# Editing a helical minibinder against SlyB

The target was the SlyB protein from Chitinophagaceae, possibly a single domain of it. Its site lay along two helices and their connecting loop, a surface of alanines and serines interspersed with larger, often basic, side chains.

Target sequence: MKNKIYMVCFLMLITTTFTASAQMYKSAEDTTKLNKEFTEVSNDIASLTAKLTITQNNLPGYKDKASTADANAQDAAVTSSVQADKATKGGVKEARKAKRSSKKAFHEAKDARSANNDIGNQDDKIASLKGELAKKQARLEQLQAMRDAINVQLTQQ

The binder, a 63-residue minibinder, met this surface with two helices of its own.

Starting sequence: SKSEEKRRRAEKLFESSSEVQRIVDRIIELKSDEDSSEEEINEGLEQLKEQNKKLVKAIEESS

Predicted starting complex, target first:
Amino acid sequence: MKNKIYMVCFLMLITTTFTASAQMYKSAEDTTKLNKEFTEVSNDIASLTAKLTITQNNLPGYKDKASTADANAQDAAVTSSVQADKATKGGVKEARKAKRSSKKAFHEAKDARSANNDIGNQDDKIASLKGELAKKQARLEQLQAMRDAINVQLTQQ
Amino acid sequence: SKSEEKRRRAEKLFESSSEVQRIVDRIIELKSDEDSSEEEINEGLEQLKEQNKKLVKAIEESS
């Protein structure tokens, strides 16, 4: 039942978003509201572009961290596999060595999983920022077209 | 995608490492307990062999 509830809420948010983008400006009397929204959307584009640039610039650092974590997890897992093999043939001493190496391998694998999840989270943030930016750019183009149409009306008077 | 595949490989390595750790802990407990049968210890050692094969495969897939 939780999935159906989230699906309904998600659909309602999408519908609300579409409704909010309907404001039109048609005449010289609308110029103050048009210019105010033009400035607001321009500022939103600048803010979103800055956030997107920062997030994209941070991505190589996340990838480097994951690469290091993956290498550490690989090395610890190889050691664990060697020690586990010896433990199948040895006594308690070999089993204790296998315990220490498998504990390290588990912790390094956990760190590698976390670092790779962090990359995914940054990729999701980039995709979201690109979607928001595209919406704001489309709105800015619409506002620019409305302003141009009003100016043509004024020059024809 | 590359990012989803890397996450999946890291998860498999994590799961395989966790299982090796669990089985090794059991073997230490069995070998430390005077009441443990040789059959129980041998079952534990066979479980370790099988799980270590899975760990080696997970290592190769992560390379």
């Amino acid at each position: 039942m939780k999935n159906k509830i989230y699906m309904v809420c998600f659909l309602m948010l999408i519908t609300t978003t579409f409704t909010a983008s309907a404001q039109m400006y048609k005449s010289a009397e609308d110029t103050t509201k048009l210019n105010k929204e033009f400035t607001e959307v321009s500022n939103d584009i600048a803010s979103l572009t800055a956030k997107l640039t920062i997030t994209q610039n941070n991505l190589p650092g996340y990838k480097d961290k994951a690469s290091t974590a993956d290498a550490n997890a690989q090395d610890a897992a190889v050691t664990s596999s060697v020690q586990a093999d010896k433990a199948t043939k040895g006594g308690v001493k070999e089993a204790r060595k296998a315990k220490r190496s498998s504990k390290k391998a588990f912790h390094e694998a956990k760190d590698a999983r976390s670092a790779n999840n962090d990359i995914g989270n940054q990729d999701d943030k980039i995709a979201s920022l690109k979607g928001e930016l595209a919406k704001k750019q489309a709105r800015l183009e619409q506002l620019q077209a409305m302003r141009d149409a009003i100016n043509v009306q004024l020059t024809q008077q | 995608s590359k990012s989803e595949e890397k996450r999946r490989r890291a998860e498999k390595l994590f799961e395989s490492s966790s299982e090796v750790q669990r089985i090794v802990d059991r073997i230490i407990e069995l070998k430390s307990d005077e009441d443990s049968s040789e059959e129980e210890i041998n079952e534990g050692l066979e479980q370790l062999k099988e799980q270590n094969k899975k760990l080696v495969k997970a290592i190769e897939e992560s390379s």

All structures and outcomes were computed, and none was measured in a laboratory. Each candidate was made from, and compared with, the best design so far, called the reference.

## p.Ser17Gly and p.Asp25Glu

In binder helix 1, Ser17 rested against target Ala105 and Phe106, and Asp25 formed a salt bridge with target Lys99. The pair of edits read as a large loss in predicted affinity. Gly17 held no steady contact, and Glu25 touched Lys99 without the bridge. Glycine may also have destabilized the helix, but the edits' effects could not be separated.

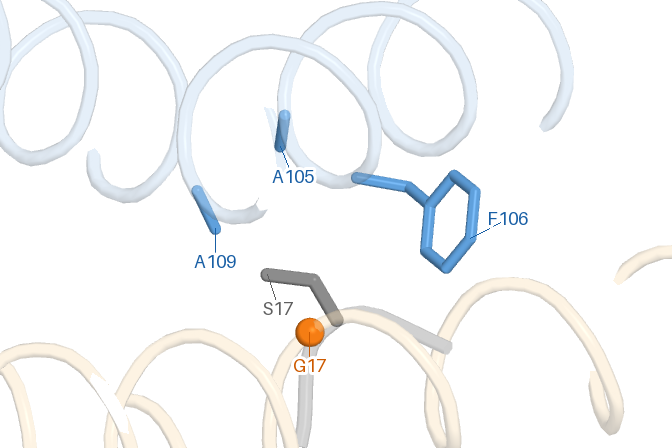
The p.Ser17Gly edit, old side chain in gray and new residue in orange, with target Ala105, Phe106 and Ala109 in blue. Only one of the repeated predictions is pictured each time, with dashes for its possible hydrogen bonds; only those that persist from model to model count as bonds in the text.

## p.Leu48Phe

Leu48, in binder helix 2, lay against target Ala84, Ala87 and Thr88. Applied to the reference, the edit strongly disfavored predicted binding. Phe48 kept only Ala84, and binder Asn52 lost its hydrogen bond to the backbone of target Ser81. In this setting, the rigid ring probably disturbed the seating of the helix.

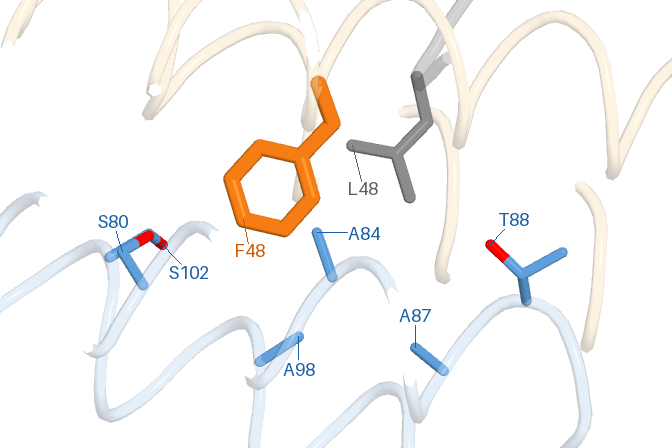
The p.Leu48Phe edit with target Ala84, Ala87 and Thr88.

## p.Leu45Gln

Leu45, in binder helix 2, touched target Thr88. Against the target, the edit made for an essentially unchanged binder in the prediction. Gln45 kept that contact and hydrogen-bonded to the backbone of target Ala87 and Gly90. Such bonds may only repay the cost of stripping water from the amide.

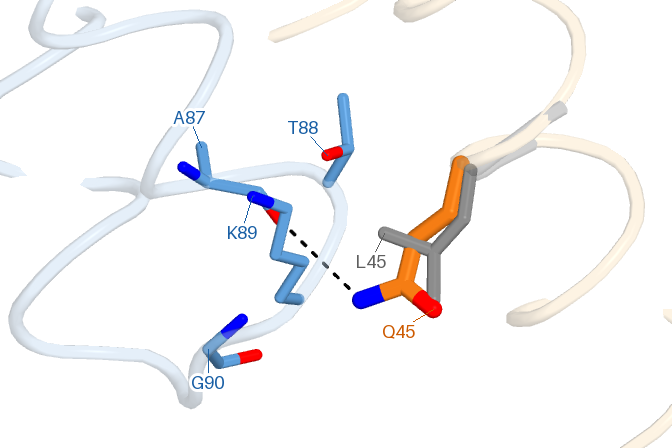
The p.Leu45Gln edit beside target Ala87, Thr88 and Gly90.

## p.Ser32Glu

Ser32, in binder helix 1, had no lasting target contact. As for predicted binding, the edit made little difference. Glu32 formed a salt bridge with target Arg96, but water competes for surface charges, which may have limited its worth.

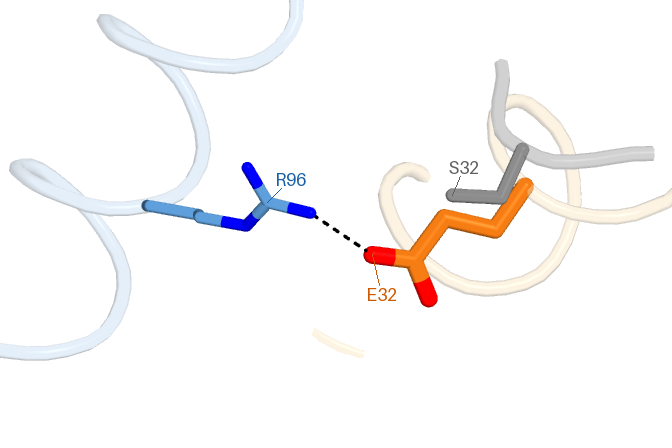
The p.Ser32Glu edit with target Arg96.

## p.Gln21Leu and p.Asn52Glu

Gln21, in binder helix 1, touched target Lys103. Binder Asn52 met target Ser81 and Ala84, hydrogen-bonding to the serine's backbone. The pair was computed to be binding-neutral. Leu21 additionally reached target Ser102 and Phe106, while Glu52 hydrogen-bonded to Ser81 but sat near target Asp85. Broader packing and like-charge repulsion may have cancelled.

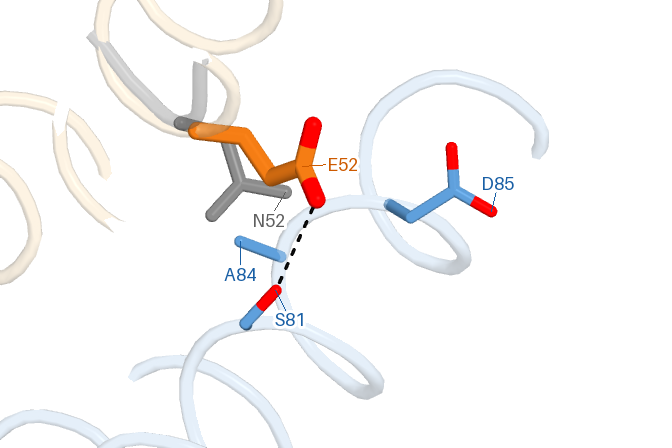
The p.Asn52Glu edit with target Ser81, Ala84 and Asp85.

## p.Gln21Leu and p.Leu48Phe

Binder Gln21 met target Lys103, and binder Leu48 covered target Ala84, Ala87 and Thr88. The prediction suggested no real difference in affinity. Leu21 again added target Ser102 and Phe106, and this time Phe48 kept the leucine's contacts. Since p.Leu48Phe alone had fared badly, Leu21 apparently compensated, perhaps by steadying a pose that accommodated the ring.

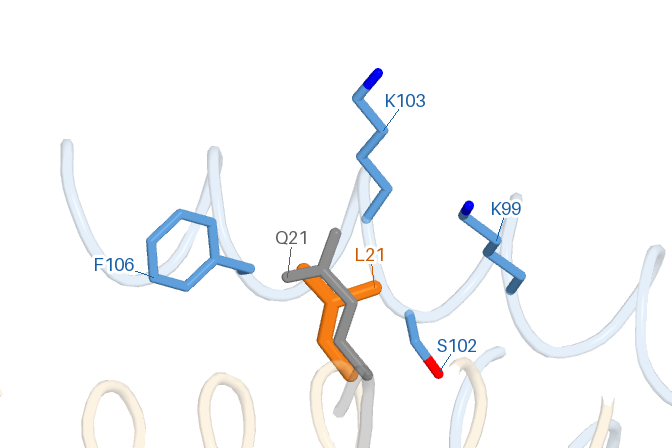
The p.Gln21Leu edit beside target Ser102, Lys103 and Phe106.

## p.Leu48Trp

Binder Leu48 lay over target Ala84, Ala87 and Thr88. Introduced into the reference, tryptophan heavily disfavored modelled binding. The binder could not be placed reliably, so no new contacts could be read. Such short target side chains let helices approach closely, plausibly leaving too little room for an indole.

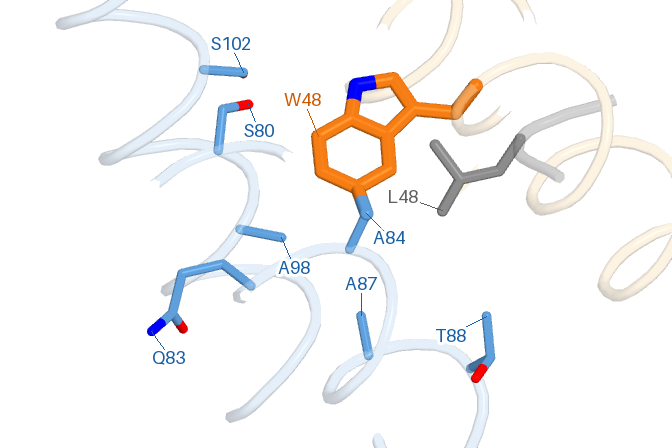
The p.Leu48Trp edit with target Ala84, Ala87 and Thr88.

## p.Gln21Met and p.Ile59Phe

Binder Gln21 touched target Lys103. Ile59, late in binder helix 2, met target Ala77 and Val78, its backbone hydrogen-bonded to target Gln74. The edits made for a binder of much the same predicted strength. Met21 added target Phe106, while Phe59 spread to target Gln74 and Ser81 but lost the hydrogen bond, possibly an even trade.

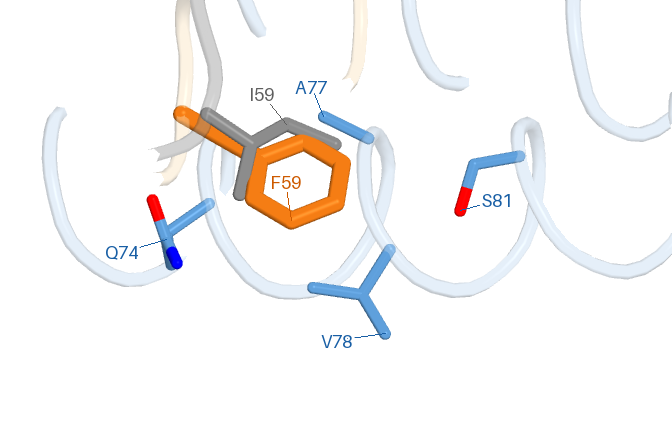
The p.Ile59Phe edit with target Gln74, Ala77, Val78 and Ser81.

## p.Ser3Met and p.Val24Lys

In binder helix 1, Ser3 grazed target Ile119, Gly120 and Asp123, and Val24 sat against target Ala98 and Lys99. Taken together, the edits hurt predicted binding severely. No dependable pose emerged. A long, positive side chain beside Lys99 was the likelier cause, although Met3 could not be cleared.

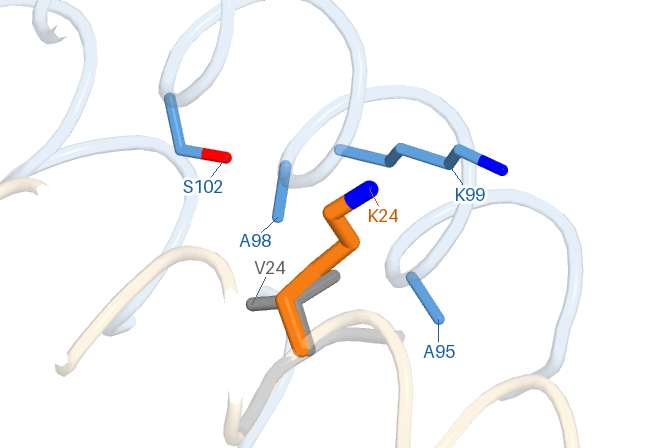
The p.Val24Lys edit, laid onto the earlier design's pose, with target Ala95, Ala98 and Lys99.

## p.Val24Met and p.Ile59Thr

Binder Val24 contacted target Ala98 and Lys99, and binder Ile59 engaged target Gln74, Ala77 and Val78. The pair was a loss for predicted binding. Met24 added target Ala95, but Thr59 only brushed the surface. The smaller, more polar threonine probably gave up useful packing, though neither edit was tested alone.

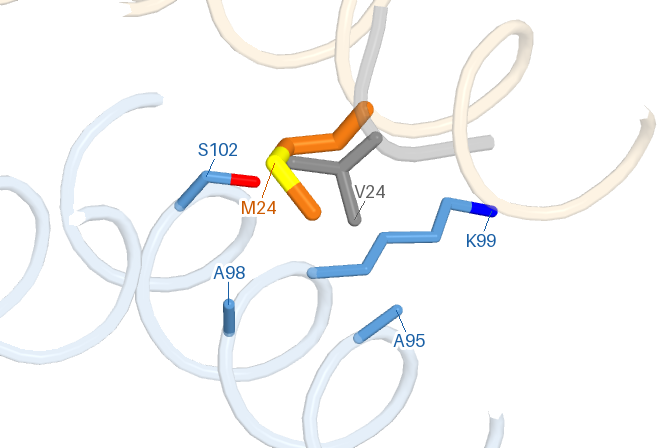
The p.Val24Met edit beside target Ala95, Ala98 and Lys99.

## p.Ser18Tyr

Ser18, in binder helix 1, touched target Phe106. The edit read as no real change in expected affinity. Tyr18 met the same residue and found no other partner, suggesting that its extra surface went largely unused.

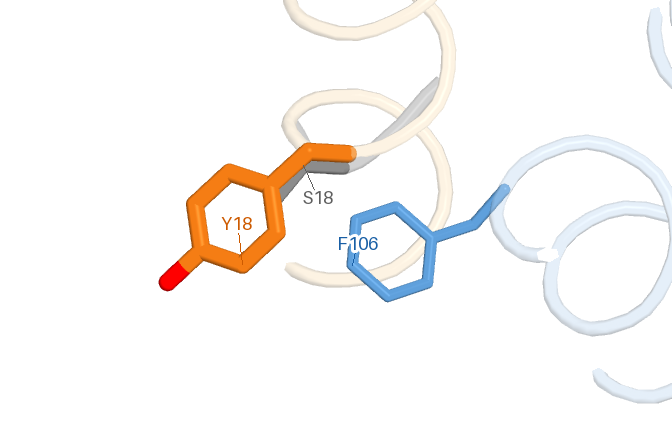
The p.Ser18Tyr edit with target Phe106.

## p.Leu45Gln and p.Asn52Leu

Binder Leu45 met target Thr88, and binder Asn52 hydrogen-bonded to the backbone of target Ser81. Applied to the reference, the edits strongly disfavored computed binding. Gln45 made only glancing contact, and Leu52 lay against target Ser81, Ala84 and Asp85 without a hydrogen bond. Because p.Leu45Gln alone had been neutral, suspicion fell on the loss of that bond.

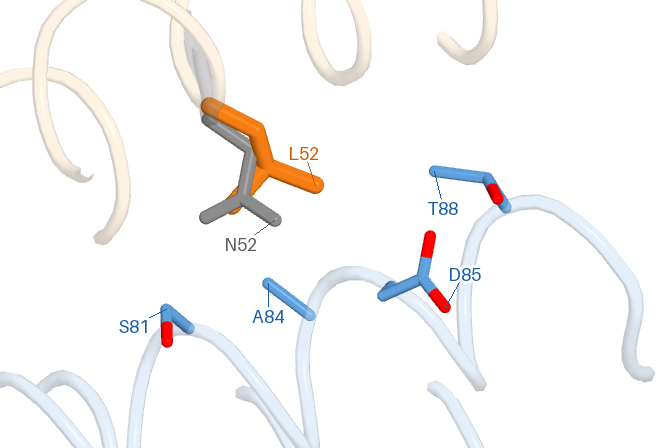
The p.Asn52Leu edit with target Ser81, Ala84 and Asp85.

## p.Ser3Asn and p.Asn52Thr

Binder Ser3 skimmed the target near its Asp123, while binder Asn52 engaged target Ser81 and Ala84. Against the target, the edits made for a far worse predicted binder. Asn3 gained a hydrogen bond to Asp123, but Thr52 merely touched Ser81. The missing bond to Ser81 again seemed the likely cause, although the edits were not separated.

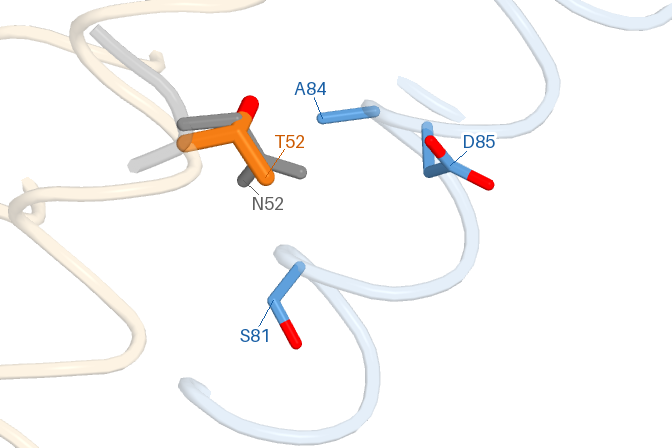
The p.Asn52Thr edit beside target Ser81, Ala84 and Asp85.

## p.Gln21His and p.Ser32Glu

Binder Gln21 touched target Lys103, and binder Ser32 had no steady partner. Taken together, the edits helped predicted binding, and this candidate replaced the starting design as the reference.

His21 nestled among target Lys99, Ser102, Lys103 and Phe106, and Glu32 bridged to target Arg96. Nearby, binder Val20 and Val24 gained target Ser102 and Ala95, respectively. Since p.Ser32Glu alone had been neutral, the histidine appeared decisive, by itself or with the bridge. Its compact, polar ring may suit a patch that mixes aromatic, hydroxyl and charged groups.

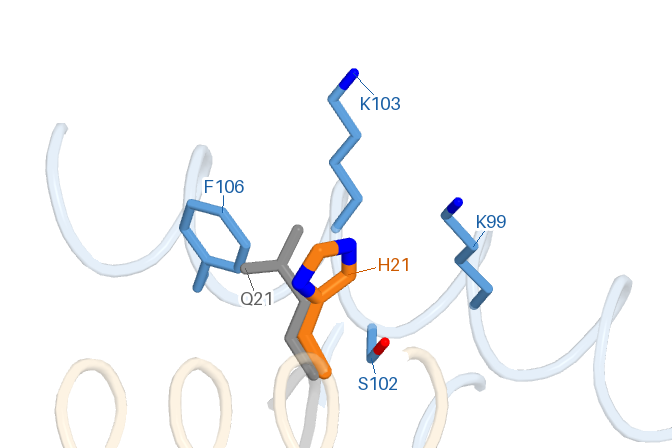
The p.Gln21His edit with target Lys99, Ser102, Lys103 and Phe106.

## p.His21Arg and p.Leu55Ile

Binder His21 spanned the patch from target Lys99 to Phe106, and Leu55, in binder helix 2, met target Ser80 and Ser81. The pair was a large loss for modelled binding. Arg21 retained only Phe106, and Ile55 shifted to target Ala77. Repulsion from the target's lysines, a poor fit of the beta-branched isoleucine, or both could have been responsible.

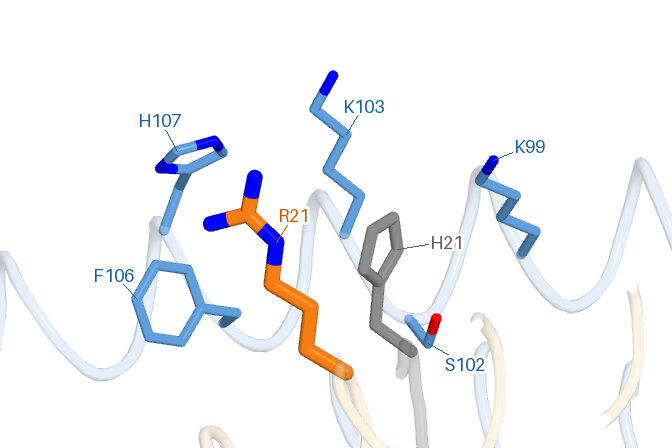
The p.His21Arg edit beside target Lys99, Lys103 and Phe106.

## p.Asp25Val

Binder Asp25 formed a salt bridge with target Lys99. The prediction indicated no real difference in affinity. Val25 still touched Lys99, though the bridge was gone, as was that between binder Glu11 and target Arg113. Contact with the lysine's hydrocarbon stem may have substituted for charge pairing.

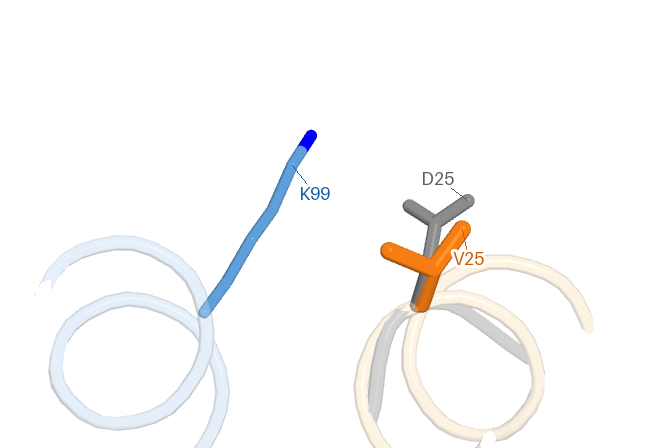
The p.Asp25Val edit with target Lys99.

## p.Leu13Met and p.Val24Glu

In binder helix 1, Leu13 now only grazed the target, while Val24 met target Ala95, Ala98 and Lys99. Applied to the reference, the edits were neutral for predicted binding. Met13 reached target Ala77 and Ala109. Glu24 lost Ala95 but hydrogen-bonded to target Ser102 and the Lys99 backbone. These bonds and the basic surroundings probably made an acid tolerable, unless Met13 masked a cost.

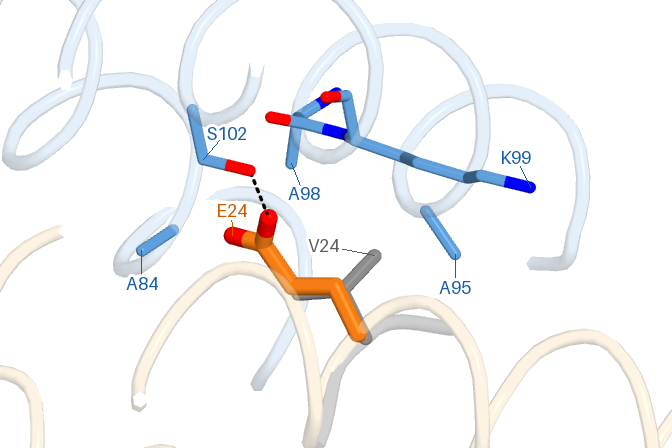
The p.Val24Glu edit with target Ala98, Lys99 and Ser102.

## p.Leu55Phe

Binder Leu55 rested on target Ser80 and Ser81. Against the target, the edit made for a better predicted binder, and it was carried forward. Phe55 kept both serines and added target Ala77, while binder Ser17 gained a hydrogen bond to the backbone of target Phe106. The flat ring probably covered this stretch of small side chains more fully than leucine had.

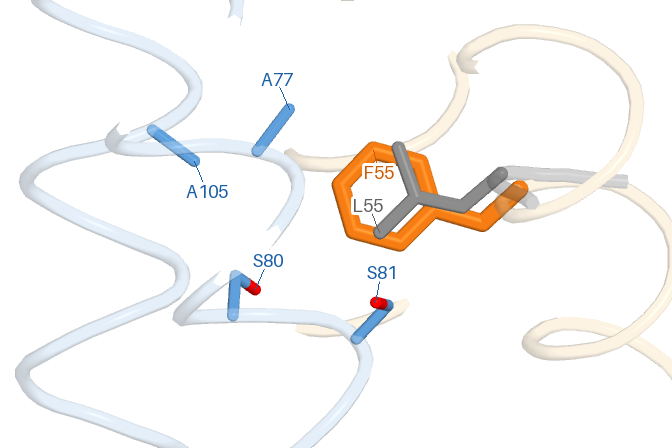
The p.Leu55Phe edit beside target Ala77, Ser80 and Ser81.

## The design with p.Gln21His, p.Ser32Glu and p.Leu55Phe

The best design overall carried these three edits. It was predicted to bind better than the starting design, and its interface was modelled with confidence.

Final sequence: SKSEEKRRRAEKLFESSSEVHRIVDRIIELKEDEDSSEEEINEGLEQLKEQNKKFVKAIEESS

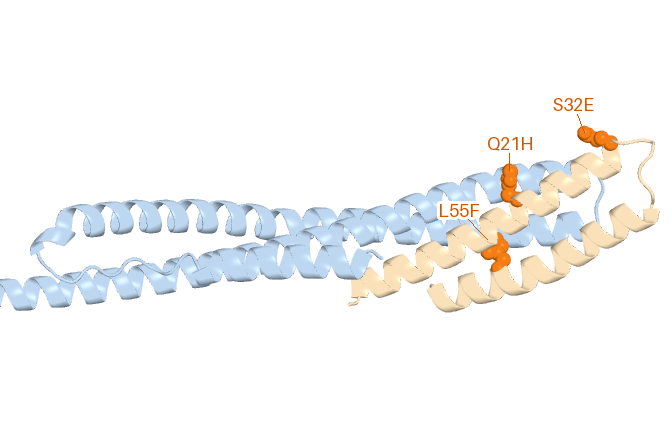
The whole final complex, target in pale blue and binder in pale orange, with side chains that differ from the start as orange spheres.

## What the target wanted from a binder

Along binder helix 1, the predictions favored histidine at position 21, facing target Lys99, Ser102, Lys103 and Phe106. Around it, binder Phe14 and Ser17 met Phe106, and the aliphatic Val24 and Ile28 covered the stretch from target Ala95 to Lys99. Acids at binder positions 11, 25 and 32 complemented the basic surface, although individual salt bridges seemed to count for little.

Along binder helix 2, the predictions favored leucine at 48, a side chain at 52 that hydrogen-bonded to target Ser81, phenylalanine at 55 and probably a sizeable hydrophobic residue at 59. Binder positions 18 and 45 tolerated tyrosine and glutamine, respectively.

At binder position 48, the predictions argued against tryptophan, and against phenylalanine as a lone edit. Less certainly, since the evidence came from paired edits, they disfavored positive charge at 21 or 24, glycine at 17, leucine or threonine at 52, isoleucine at 55 and threonine at 59.